Client: A valine on a loop of the LapB repeat-containing protein from Listeria seeligeri offers a nonpolar foothold in a largely polar site. I have a 65-residue minibinder for that surface.

Target: MTLNSVNSDGVAANPVTVTVTVEKAPAPVITADNTISYPKNSTVDTQQFYTDVSATTDDGSPITSDFDTVVDFATPGDYTVTLNSVNSDGVAANPVTVTVTVEKAPAPVITAD

Starting binder: SVVLSDAQIEFLRNLEANFLNALRKFLDAGGTDPELEARVIKDRDEFMSQSATFVQKARERQQQQ

Backbone model:
């Protein structure tokens, strides 16, 4: 934006019109491990999940996910968990996905002699 | 007027869903498990804190105009 100069007395200068545009902060960038495995019937909450996969944002914006609603620890298989973030200016991060594997229970050990 | 982006609203809806899911699990387990109660409190606090932050920042942007 163009600023008009003001001399030391200010008398001859145009009125100063300053347009301050407050731009939104850049979108957060989410970093996390791509995959993680847990045993069947694990009791992992979402915050422990974030710690386990080192989920962070570069600007400190909070992370949310569908971990608690998507992952069924009673049912072995692969689950796709989506991490989202948005800054205070309303700018959304590109989502990051984590594949969460719930491991099968080990086969019963049969000790046959 | 305070305006939140669609992305902010969806983020808050996800936090609300996490809180309600934790609450349902706590109550379904009998409403006395301290680990489940702690999850309810943590998710509640996160939802409330982020909601307040988004509203405050939106209000500040409105007041700058």
């Amino acid at each position: 934006m163009t600023l008009n100069s003001v001399n030391s007395d200010g008398v001859a200068a145009n009125p100063v019109t300053v347009t301050v545009t407050v731009e939104k902060a850049p979108a957060p960038v989410i970093t996390a491990d791509n995959t993680i495995s847990y045993p069947k019937n694990s009791t992992v909450d979402t915050q422990q999940f974030y710690t386990d996969v080192s989920a962070t944002t570069d600007d400190g914006s909070p992370i949310t996910s569908d971990f608690d609603t998507v992952v069924d620890f009673a049912t072995p298989g692969d689950y796709t968990v989506t991490l989202n973030s948005v800054n205070s200016d309303g700018v959304a991060a590109n989502p990051v996905t984590v594949t969460v594997t719930v491991e099968k229970a080990p086969a019963p050990v049969i000790t046959a002699d | 007027s305070v305006v939140l982006s669609d992305a902010q609203i969806e983020f808050l809806r996800n936090l609300e869903a996490n809180f309600l899911n934790a609450l349902r699990k706590f109550l379904d387990a009998g409403g006395t498990d301290p680990e489940l109660e702690a999850r309810v409190i943590k998710d509640r606090d996160e939802f409330m804190s982020q909601s307040a932050t988004f509203v405050q920042k939106a209000r500040e942007r409105q007041q700058q105009q």

Consultant: That valine is the target's V86, and both binder helices touch it. The structures and binding effects here are a prediction model's plausible guesses, not measurements. Every mutation is in the binder, and each variant is compared with the parent sequence, meaning the best design so far.

Client: What does F11W+L15T do? In helix 1, F11 rests against target P62, I63, T64, S85 and V86, while L15 grazes target T64.

Consultant: This variant is predicted to bind more weakly, with no reliable placement on the target. Tryptophan may be too bulky there, or threonine may destabilize the helix.

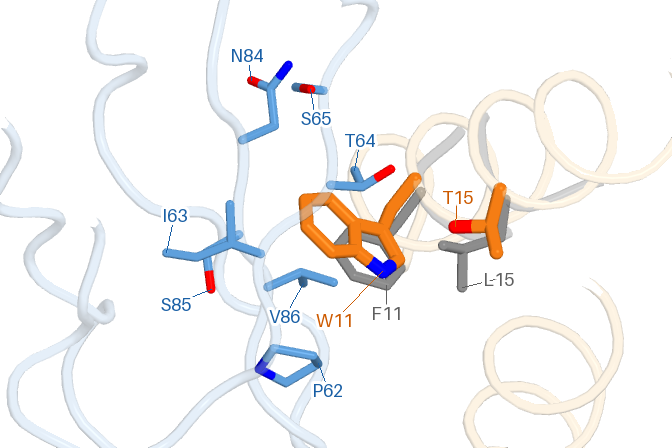
F11W+L15T overlaid on the parent's pose near target P62, T64 and V86, with old side chains gray, new ones orange and target residues blue. Here and below, any dashes link polar atoms that lie close in one sampled model; a bond that most other predictions lack is treated as absent in the text.

Client: And K42R+F54W, in helix 2? K42 contacts target Q47, and F54 lies against target V86 and S88.

Consultant: The pair is predicted to bind more tightly and becomes the parent sequence. R42 keeps target Q47 and adds a salt bridge to target D45, while W54 stays on target V86. Binder N18 and K25 also gain hydrogen bonds to the target backbone. Arginine's reach plausibly helps, though either mutation could be responsible.

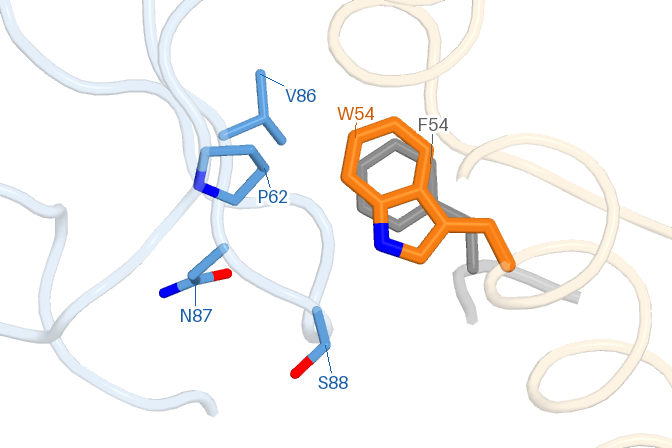
F54W beside target P62, V86 and S88.

Client: What about A7R+R39I? A7 touches target V86, and R39 contacts target D45 and hydrogen-bonds to the backbone of target T43.

Consultant: Predicted binding is far weaker, and no dependable complex emerges. Isoleucine's side chain cannot make that hydrogen bond, and arginine may crowd the valine.

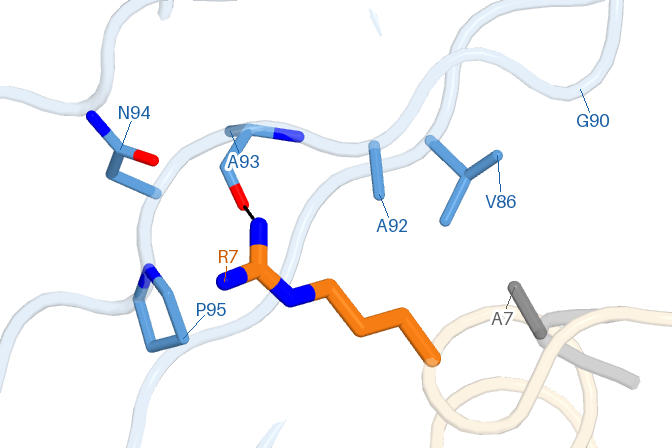
A7R near target V86, G90 and A92.

Client: Q8 sits against target G90. How does Q8M fare?

Consultant: It is predicted to bind much more weakly, without a settled position. Methionine is similar in length but lacks the amide, which suggests that this target loop prefers a polar neighbor.

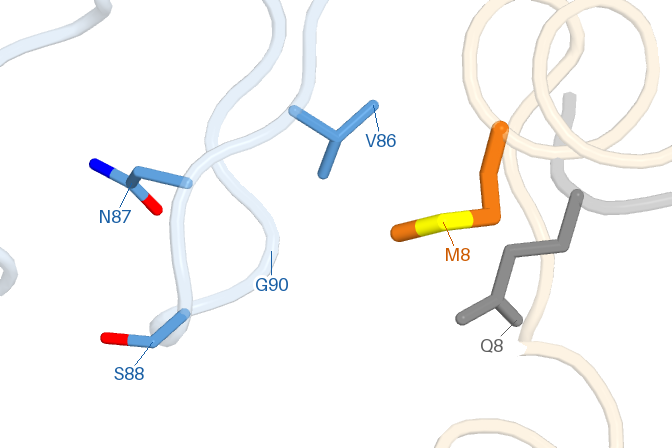
Q8M with target V86, N87, S88 and G90.

Client: What happens with L15P, given that L15 only brushes target T64?

Consultant: Expect much weaker binding, with no clear docking. Proline lacks the backbone hydrogen a helix needs, so it probably distorts helix 1.

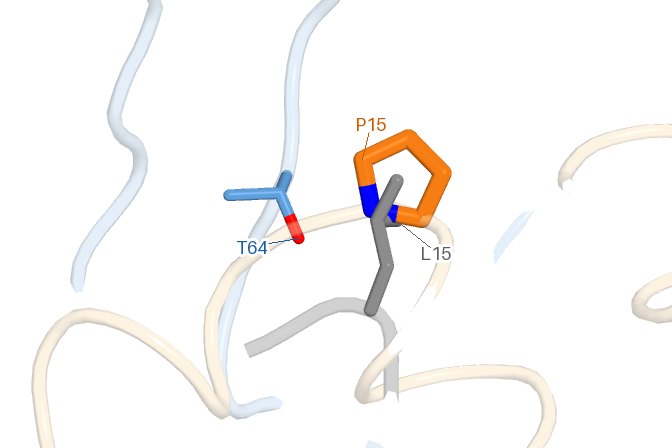
L15P superimposed on the parent's pose beside target T64.

Client: And Q50I? Q50 scarcely reaches target P62.

Consultant: This one is predicted to bind more tightly, so I50 carries forward. Isoleucine settles against that proline, whose nonpolar ring likely suits a hydrocarbon better than an amide. Farther along helix 2, K57 gains a salt bridge to target D89, and R61 a hydrogen bond to the backbone of target S88.

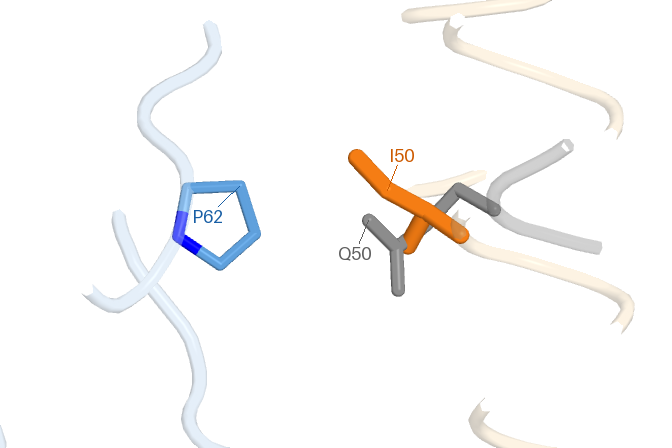
Q50I next to target P62.

Client: How about F11L+K25R? F11 still spans the target patch around P62 and V86, and K25 lightly touches target D68.

Consultant: The variant is predicted to bind far more weakly and has no trustworthy pose. Leucine may cover the patch less fully than a flat ring, although K25R could contribute.

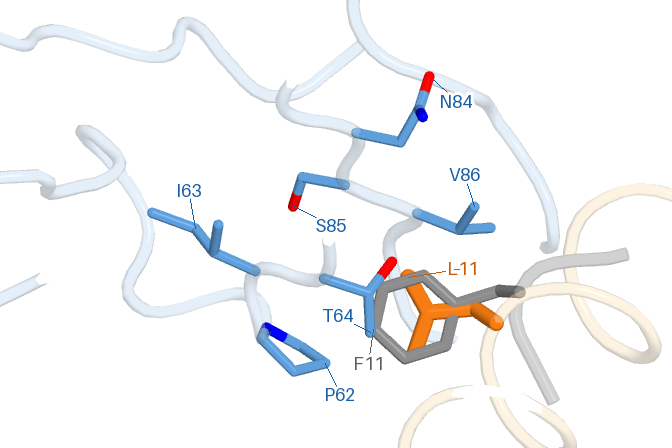
F11L among target P62, T64, S85 and V86.

Client: Then F11M+L15T, changing that same ring and the leucine at the edge of target T64?

Consultant: Modelled binding is much weaker, and the placement is uncertain. Flexible methionine may be a poor substitute for a rigid ring, but its effect cannot be separated from that of L15T.

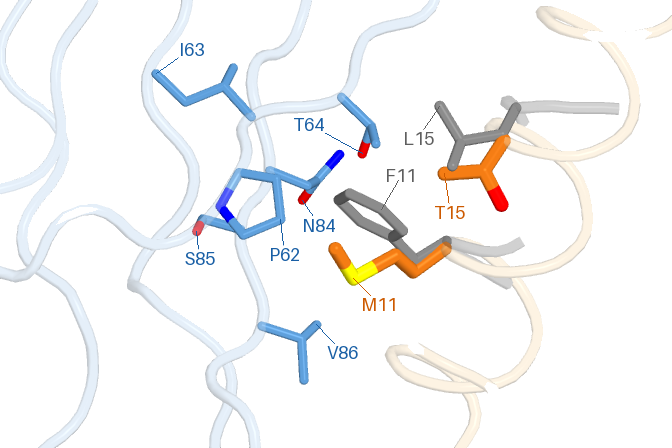
F11M+L15T facing target P62, T64 and V86.

Client: N14 leans on target T64, and W54 on target P62, V86 and S88. What comes of N14E+W54H?

Consultant: It is predicted to bind much more weakly, leaving no credible interface to inspect. Histidine offers less nonpolar surface, and glutamate brings negative charge toward an acidic target. Either might be costly.

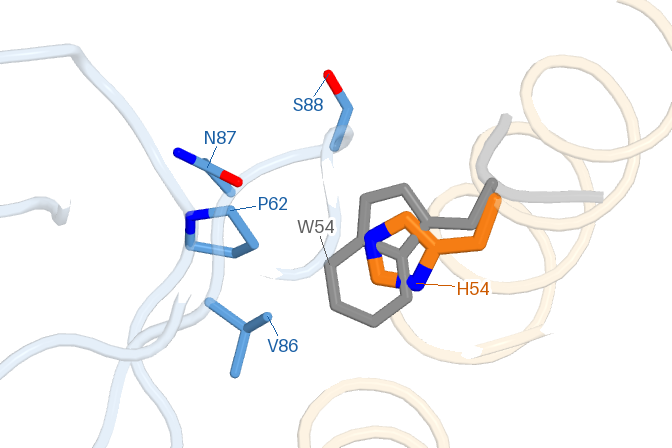
W54H overlaid on the parent's pose near target P62, V86 and S88.

Client: And I50F+K57Y? I50 touches target P62, while K57 hydrogen-bonds to target S88 and pairs with target D89.

Consultant: The prediction is far weaker binding, with no well-defined arrangement. Tyrosine cannot keep the salt bridge, and phenylalanine may fit poorly beside the proline.

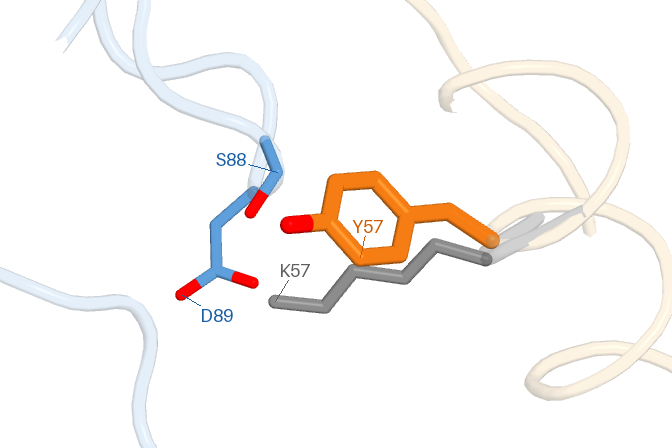
K57Y placed on the parent's pose by target S88 and D89.

Client: What of N18H+S51L? N18 skims target T64, S65 and D68, and S51 has no consistent partner on the target.

Consultant: It is predicted to bind about as tightly, so the parent sequence stays. H18 touches target T46 and hydrogen-bonds to target D68 and the backbone of target S65, while L51 makes no lasting contact. Binder R39 loses its bond to target T43, perhaps offsetting the gains.

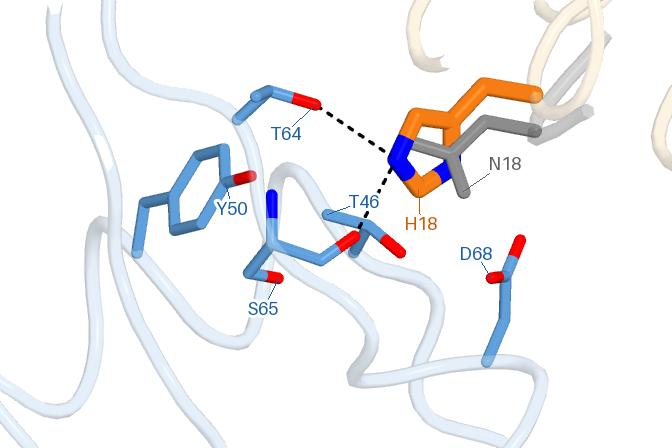
N18H near target T46, S65 and D68.

Client: Suppose the same N18 mutation comes as N14S+N18H, also replacing the asparagine resting on target T64?

Consultant: That combination is predicted to bind more tightly and is the new parent sequence. S14 hydrogen-bonds to target T64, and H18 again bonds to target S65 and D68. Since N18H brings no net gain alongside S51L, the small serine is the likelier contributor, though it is not isolated.

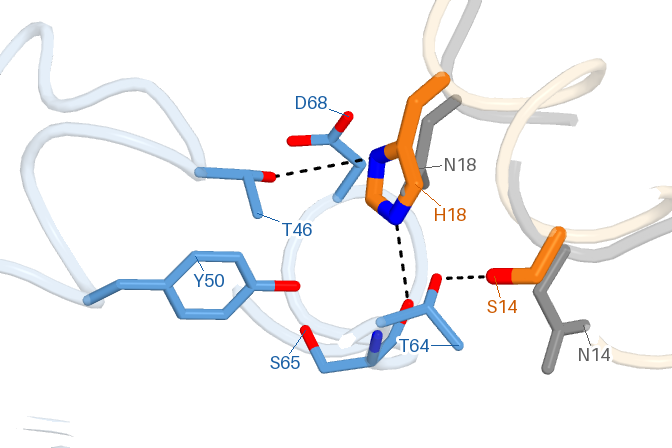
N14S+N18H with target T46, T64, S65 and D68.

Client: With S14 bonded to target T64, what does S14T do?

Consultant: It is predicted to bind more weakly. T14 still touches that threonine but loses the hydrogen bond, and binder H18 lets go of target T46 and D68. The extra methyl may turn the hydroxyl away from its partner.

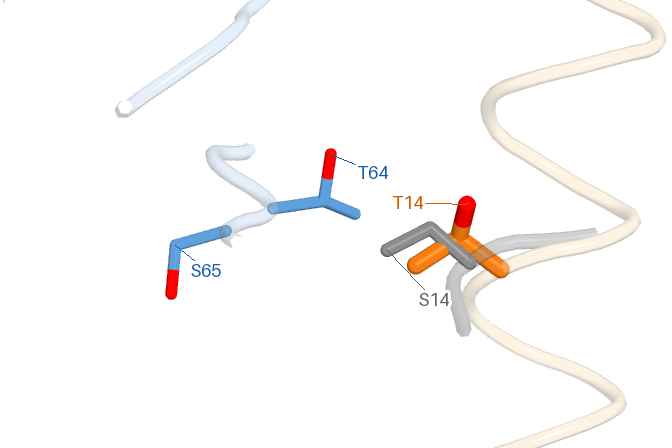
S14T beside target T64 and S65.

Client: And N21R+E46Y? N21 hydrogen-bonds to target D68, and E46 to target Q47.

Consultant: Much weaker binding is predicted. R21 forms a salt bridge with target D68, and Y46 reaches target P62 and the backbone of target I63. However, the binder shifts and its R61 loses the bond to target S88, so the new contacts may come at the expense of overall fit.

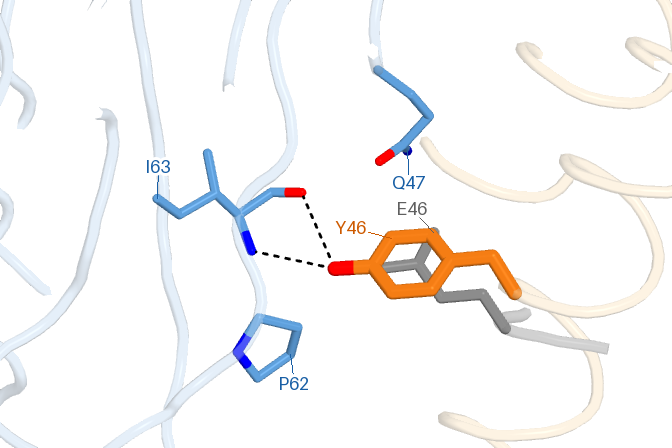
E46Y near target Q47, P62 and I63.

Client: R42 makes a salt bridge with target D45 and touches target Q47. How does R42H compare?

Consultant: With histidine, the design is predicted to bind more weakly. The glutamine contact survives but the salt bridge goes, presumably because histidine is shorter and mostly uncharged.

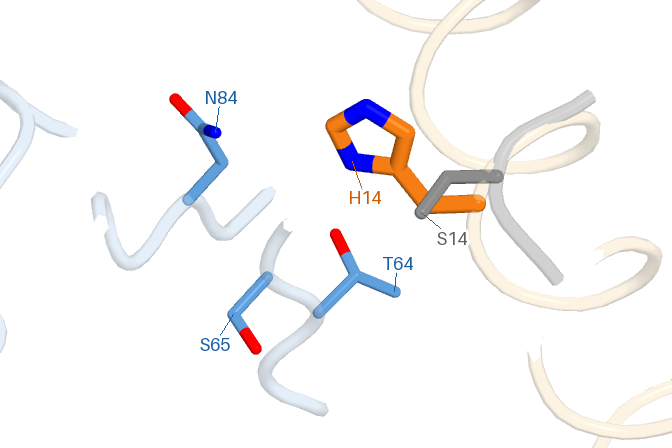
R42H with target D45 and Q47.

Client: What about R39F+E46T? Here R39 also pairs with target D45, and E46 bonds to target Q47.

Consultant: This variant is predicted to bind far more weakly. F39 touches the aspartate without balancing its charge, and T46 has no regular contact. Losing both polar links probably explains the drop.

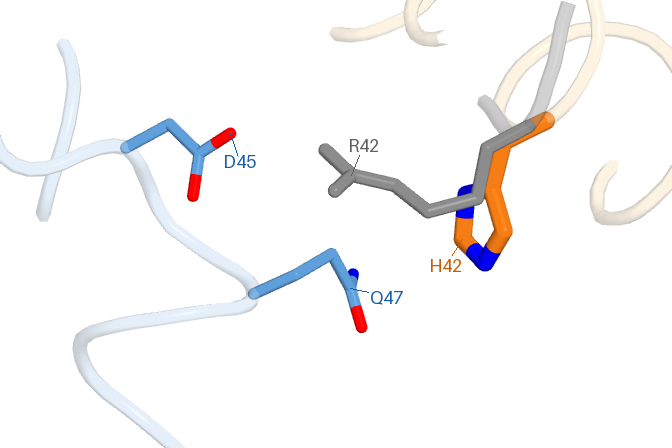
R39F beside target T43 and D45.

Client: And S5N+A7H? S5, just before helix 1, hydrogen-bonds to the backbone of target G90, and A7 meets target V86.

Consultant: Computed binding is much weaker. N5 keeps the bond, but H7 lies on target A92 instead, and binder Q8 and R61 lose their bonds to the backbone of target S88. A larger residue at position 7 may pry this region apart, consistent with the variant containing A7R.

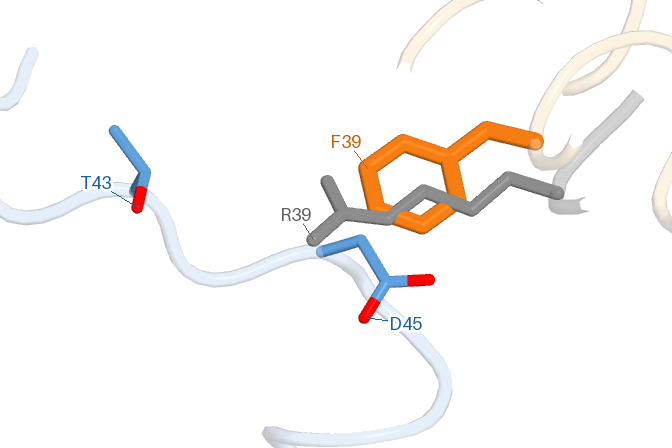

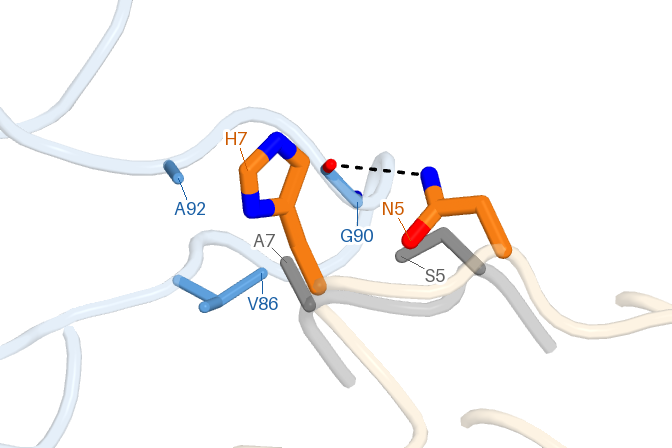

S5N+A7H near target V86, G90 and A92.

Client: How does H18N+R61E fare? H18 engages target T46, S65 and D68, and R61 bonds to the backbone of target S88.

Consultant: It is predicted to bind more tightly, and both mutations are kept. N18 retains only the backbone bond to target S65, and E61 sits near the like-charged target D89, so their own contacts do not explain the gain. Binder N21 and K25 add hydrogen bonds to the backbone of target D68, which may compensate.

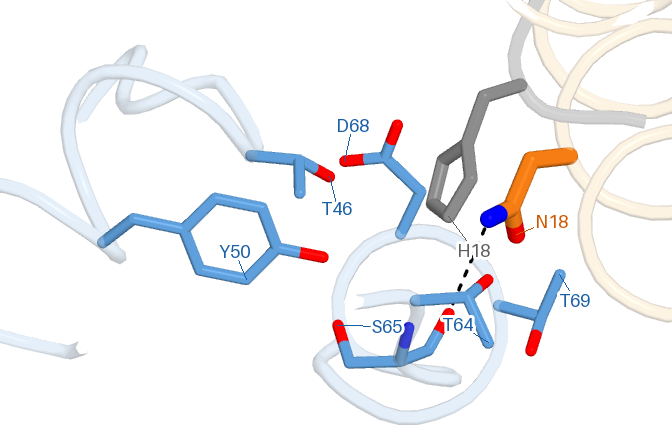
H18N among target T46, S65, D68 and T69.

Client: Which design is best overall?

Consultant: That one, which is predicted to bind far more tightly than the start and differs from it by N14S+K42R+Q50I+F54W+R61E.

Its sequence: SVVLSDAQIEFLRSLEANFLNALRKFLDAGGTDPELEARVIRDRDEFMSISATWVQKAREEQQQQ

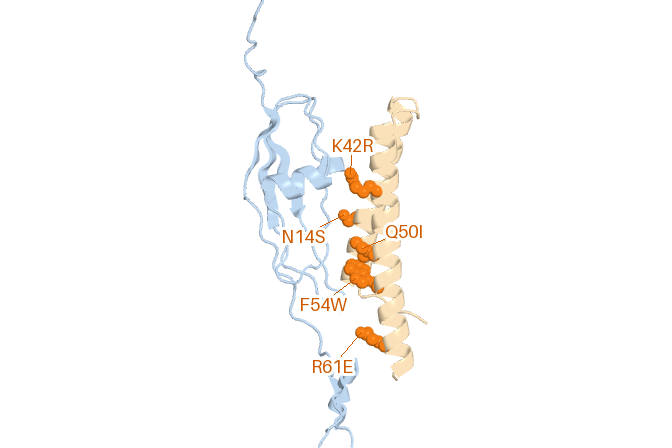
The whole final complex, with the target pale blue, the binder pale orange and side chains that differ from the start as orange spheres.

Client: So what does this target want from a binder?

Consultant: The predictions favor nonpolar cover for target P62 and V86, supplied by the binder's aromatic F11 and W54 and its branched I50. Around these, they favor small or polar binder residues: alanine at 7, glutamine at 8, and serine at 14 to bond with target T64. Binder N18, N21 and K25 offer hydrogen bonds to the target backbone. Long positive side chains suit the acidic edges, with binder R39 and R42 at target D45 and binder K57 at target D89, although position 61 need not be positive.

They disfavor proline within helix 1, methionine at 8, threonine at 14 and histidine at 42. Replacing F11, enlarging A7 or giving up the binder's E46 also looks unfavorable, though that evidence comes from paired mutations.